Substitutions in an antibody Fv against a Mucorineae WWE domain

The target was a WWE domain-containing protein from Mucorineae, and the sequence used may represent just one domain of it. The modelled antibody site covered the end of a helix, the neighbouring strands and their connecting loops.

Target sequence: MAVEWVYASGSNWVRFDVESQHIIEELWLRDAATWFNSQSFRGPVYVDTSEMVVMYGSTAYTIARRSL

Starting Fv: VH: QVQLVQSGAEVKKPGASVKVSCKASGYTFTNGSMHWVRQAPGQGLEWMGRIYPNDEDTKYAPRLQDRVTMTRDTSTSTVYMELSSLRSEDTAVYYCARGSFPYGGLLQYWGQGTTVTVSS VL: DVVMTQSPLSLPVTLGQPASISCKSSQSLVFLGYDNNLNWFQQRPGQSPRRLIYEISNRDSGVPDRFSGSGSGTDFTLKISRVEAEDVGVYYCMQRYQSPYTFGQGTRLEIK

HC and LC mark the binder's heavy and light chains, and numbering is sequential along each chain rather than by an antibody scheme. All structures and binding effects here were computed, and would need confirming at the bench. Each round made one substitution in the incumbent, the best design up to that point.

1. Predicted binding improved after HC L107F, in CDR-H3, and the substitution was kept. Neither leucine nor phenylalanine made steady contact with the target, but other residues shifted. HC Ser33 exchanged its hydrogen bonds to target Glu51 for a main-chain bond to Ser50, while HC Arg98 and HC Lys59 formed salt bridges with target Glu51 and Asp31, respectively. The larger ring may have acted indirectly, by altering how the loops sat.

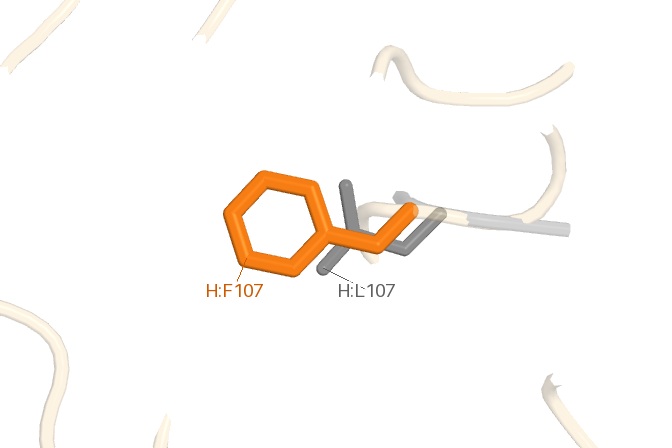
HC L107F, with the old side chain gray and the new one orange; target residues, blue in close-ups, are too distant to appear here. These views use one predicted model apiece and draw its polar contacts as dashes; some don't hold up in repeat predictions, and the text doesn't count them.

2. Taking on HC S33A, in CDR-H1, gave an improvement in modelled binding, and this variant became the incumbent. Alanine kept the main-chain hydrogen bond to target Ser50, which required no hydroxyl. HC His35 gained a hydrogen bond to that same serine, the HC Gly99 backbone bonded to target Glu51, and HC Phe101 met target Met55, although LC Arg96 lost its bond to target Ser50. The smaller side chain probably let the heavy chain settle better around this target loop.

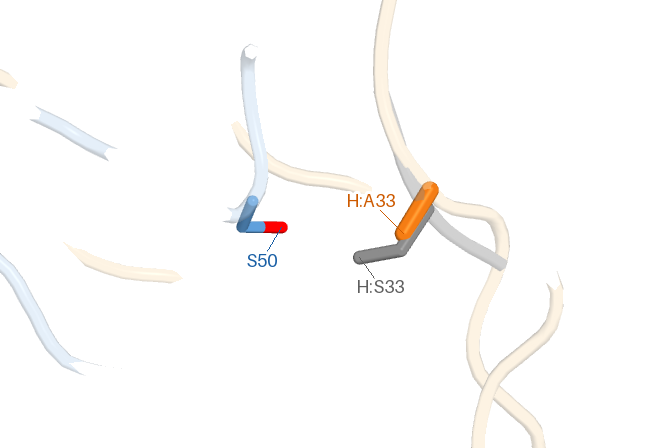
HC S33A, shown with target Ser50.

3. The HC K59I variant, altered in CDR-H2, was predicted to bind far less tightly than the incumbent and was dropped. Lysine had made a salt bridge with target Asp31 and a hydrogen bond to the backbone of target Leu29. Isoleucine still lay against the aspartate but could supply neither interaction, suggesting that the charged tip mattered here.

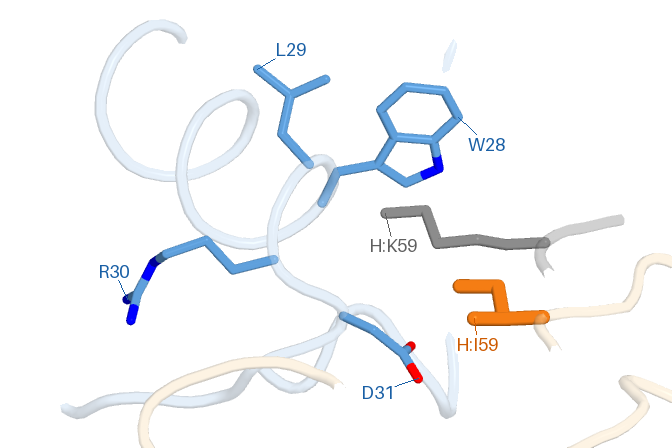
HC K59I, shown with target Trp28, Leu29, Arg30 and Asp31.

4. The binder bearing HC G32N, in CDR-H1, was computed to hold the target far worse, so glycine stayed. Glycine had only grazed target Ser50 and Glu51; asparagine grazed Glu51 alone, and HC Phe101 lost contact with target Met55. These small changes hardly explained so large a penalty. The loop may have needed glycine's small size or its backbone freedom.

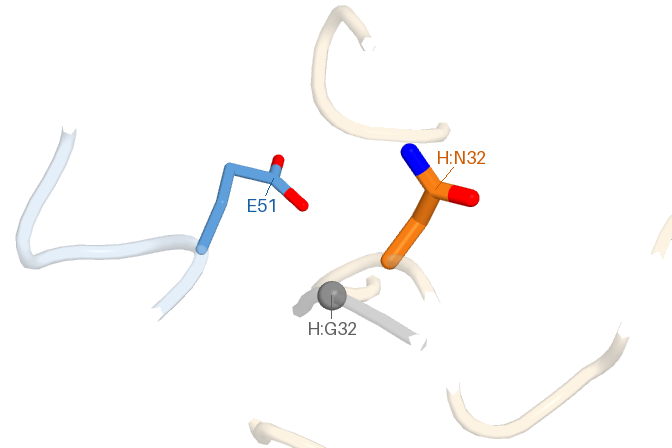
HC G32N near target Glu51, with the old binder superposed on the new pose.

5. With HC Y103L installed in CDR-H3, the model gave a roughly equivalent binder, and the incumbent stood. Tyrosine had rested against target Trp35, Tyr46 and Met55 and hydrogen-bonded to the Gly57 backbone. Leucine retained only the Tyr46 and Met55 contacts, so hydrophobic cover of those strand residues was apparently enough.

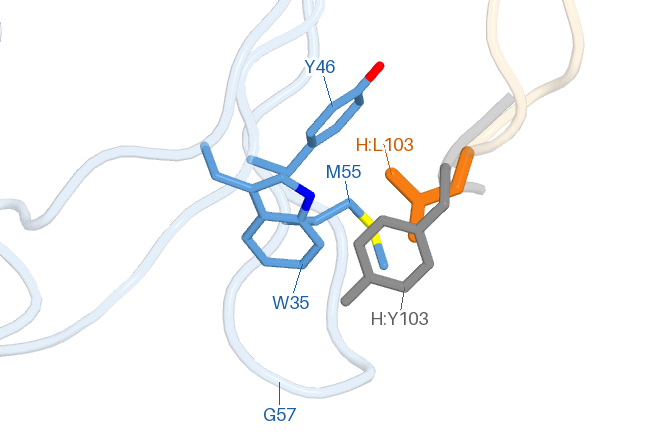
HC Y103L, shown with target Trp35, Tyr46, Met55 and Gly57.

6. There was reason to expect stronger binding from HC P102G, in CDR-H3, and it was carried forward. Proline had leaned on target Met55, whereas glycine only skimmed Tyr46, Val53 and Met55. Meanwhile HC Phe101 traded target Met55 for Thr62, and LC Arg96 gained contact with target Ala32 and a hydrogen bond to the Asp31 backbone. Releasing proline's constraint plausibly let other side chains find better positions.

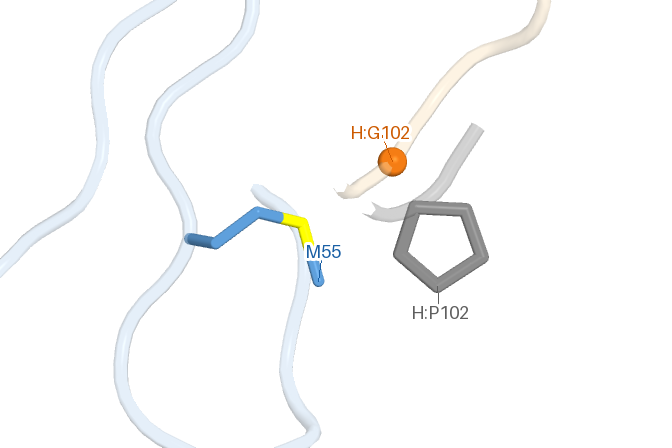
HC P102G, shown with target Met55.

7. Predicted binding remained comparable after HC D57E, in CDR-H2, which was not adopted. Both acids lay against target Trp28, and the extra methylene brought no evident advantage.

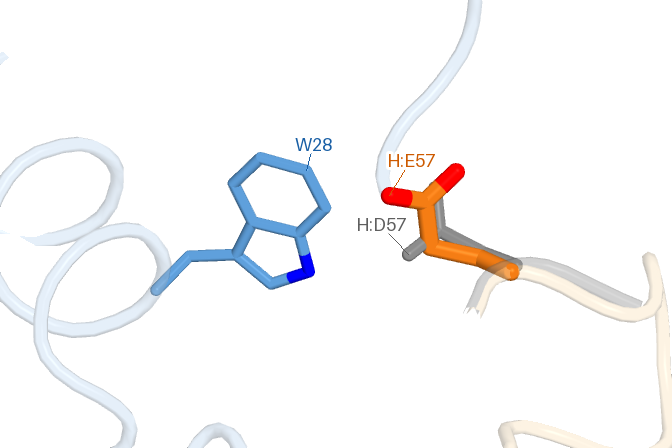
HC D57E, shown with target Trp28.

8. Introducing HC S100A into CDR-H3 produced essentially no change in computed binding, and serine was retained. Either residue made only glancing contact with target Glu51, and no other contacts changed, so the hydroxyl seemed to contribute little.

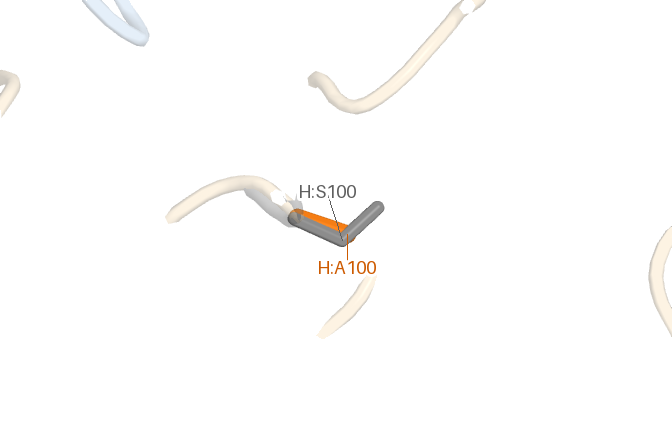
HC S100A, with no target residue near enough to be drawn.

9. The HC G32S variant was predicted to bind far less tightly than the incumbent and was set aside. Where glycine had brushed target Ser50, Glu51 and Met52, serine made a hydrogen bond to Glu51. However, HC Phe101 left target Thr62, and hydrogen bonds were lost from the HC Gly104 backbone to target Tyr46 and from the LC Tyr97 side chain to target Arg30. Together with the asparagine result, this suggested that even a small side chain here disturbed the wider fit.

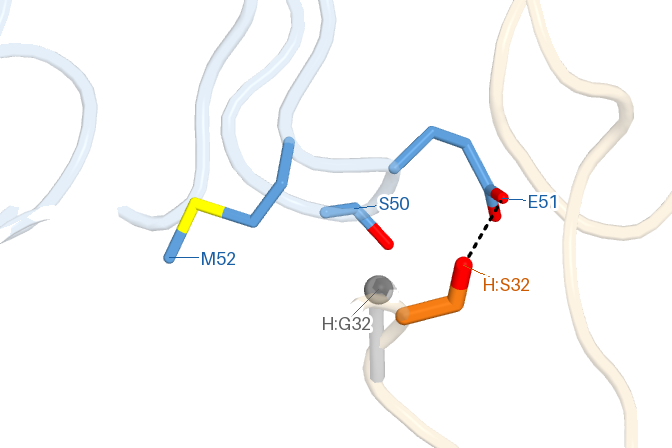
HC G32S, shown with target Ser50, Glu51 and Met52.

10. The binder bearing LC R96D, in CDR-L3, held the target far worse in the model, so arginine stayed. It had formed a salt bridge with target Asp48, bonded to the Asp31 backbone and rested against Ala32. Aspartate scarcely reached the latter two, and hydrogen bonds from HC Gly104 and LC Glu55 to target Tyr46 also disappeared. Putting a short acid beside this acidic patch probably replaced attraction with repulsion.

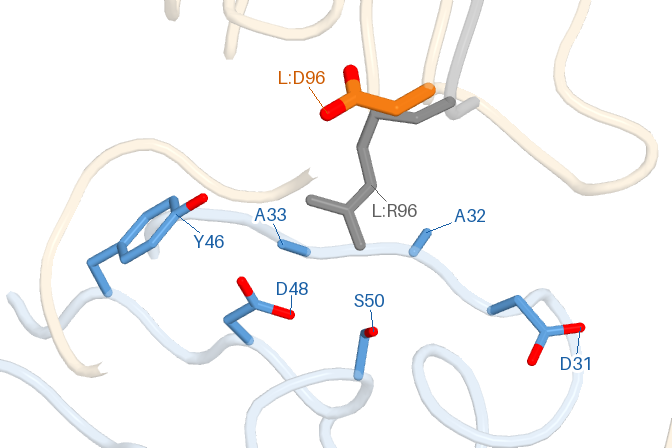
LC R96D, shown with target Asp31, Ala32, Ala33, Tyr46, Asp48 and Ser50.

11. With HC L106I installed in CDR-H3, the Fv was predicted to be an equivalent binder, leaving the incumbent in place. Leucine had lain at the fringe of target Asp48, Ser50 and Glu51, and isoleucine made no lasting contact. So peripheral a position evidently accepted either isomer.

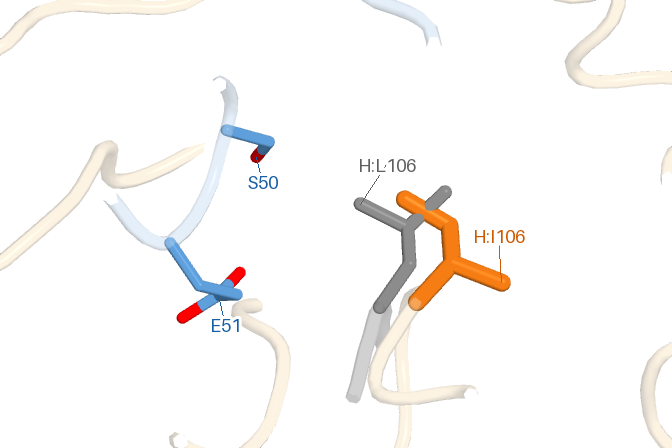
HC L106I, shown with target Ser50 and Glu51.

12. LC Y97Q, in CDR-L3, was expected to make binding neither stronger nor weaker, and was not kept. Tyrosine had lain against target Arg30 and hydrogen-bonded to it, while glutamine only brushed Arg30 and Ala32. The contacts did not explain why that loss was tolerated.

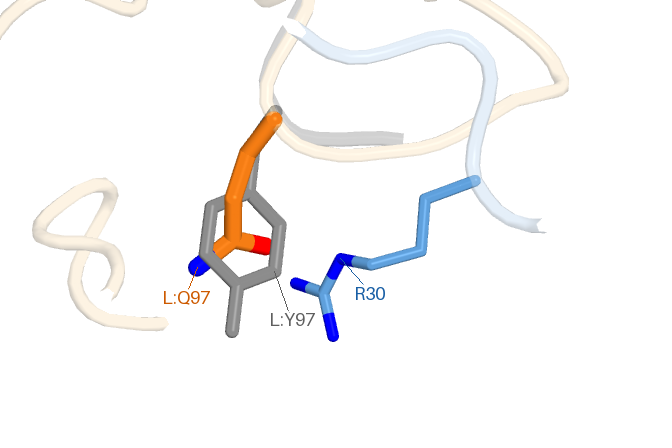
LC Y97Q, shown with target Arg30.

13. Modelled binding remained comparable after LC Y34W, in CDR-L1, and the incumbent was unchanged. Both rings sat against target Trp35, and tryptophan added a hydrogen bond to its backbone. That bond may merely have replaced one to water.

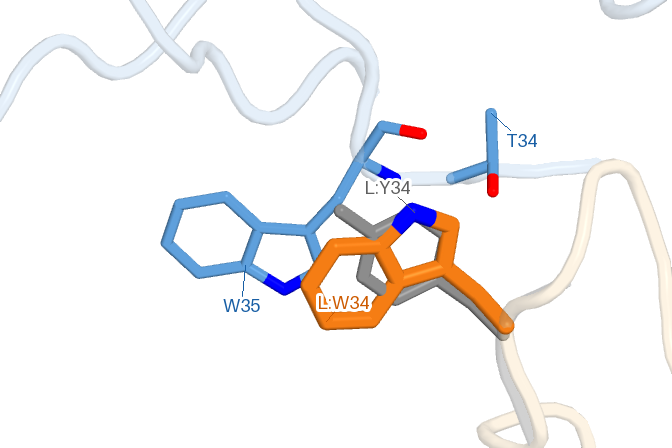
LC Y34W, shown with target Thr34 and Trp35.

14. Taking on HC Y52F, in CDR-H2, made no appreciable difference to predicted binding, and tyrosine remained. It had contacted target Trp28, Thr49 and Met52, with a hydrogen bond to the Thr49 backbone. Phenylalanine lost that bond and lay against target Ser50 and Met52, implying that the hydroxyl was dispensable.

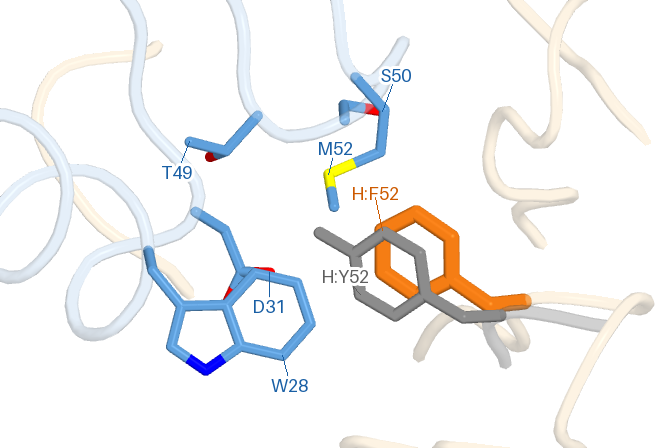
HC Y52F, shown with target Trp28, Asp31, Thr49, Ser50 and Met52.

15. The HC Y52T variant was computed to bind less tightly than the incumbent and was discarded. Of tyrosine's partners, threonine kept only target Met52. HC Ala33 and HC His35 also lost their hydrogen bonds to target Ser50, and new bonds from HC Asp57 and HC Lys59 to target Trp28 apparently did not compensate. Since phenylalanine had been tolerated, the ring's bulk probably helped to seat this target loop.

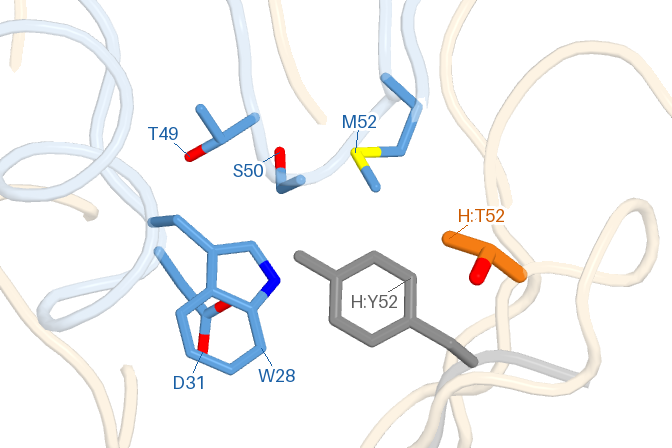
HC Y52T, shown with target Trp28, Asp31, Thr49, Ser50 and Met52.

The best design was the incumbent from round 6, combining HC S33A, P102G and L107F. It was predicted to bind far better than the start, with a confidently modelled interface.

Final Fv: VH: QVQLVQSGAEVKKPGASVKVSCKASGYTFTNGAMHWVRQAPGQGLEWMGRIYPNDEDTKYAPRLQDRVTMTRDTSTSTVYMELSSLRSEDTAVYYCARGSFGYGGLFQYWGQGTTVTVSS VL: DVVMTQSPLSLPVTLGQPASISCKSSQSLVFLGYDNNLNWFQQRPGQSPRRLIYEISNRDSGVPDRFSGSGSGTDFTLKISRVEAEDVGVYYCMQRYQSPYTFGQGTRLEIK

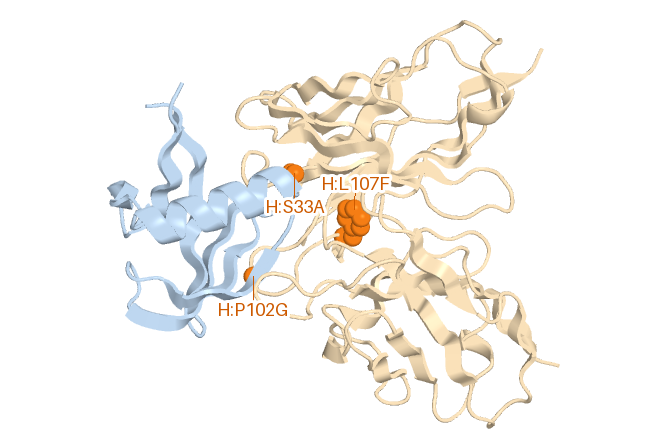
The final complex, with the target pale blue, the binder pale orange and the side chains that differ from the start as orange spheres.

Overall, the predictions favoured basic side chains opposite the target's acids: HC Lys59 at Asp31 and LC Arg96 at Asp48. HC Arg50 and HC Arg98 also formed salt bridges, to target Asp31 and Glu51, and LC Phe31 and LC Leu32 covered the helix, though none of these was varied. An aromatic ring was preferred at HC 52, beside target Met52, while either tyrosine or leucine served at HC 103, over target Tyr46 and Met55.

Around those contacts, the models favoured residues that seemed to help the loops fit: glycine at HC 32 and 102, alanine at HC 33 and phenylalanine at HC 107. They argued against adding a side chain at HC 32, losing the ring at HC 52, or removing or reversing the tested positive charges. An extra hydrogen bond was not in itself a sign of better predicted binding.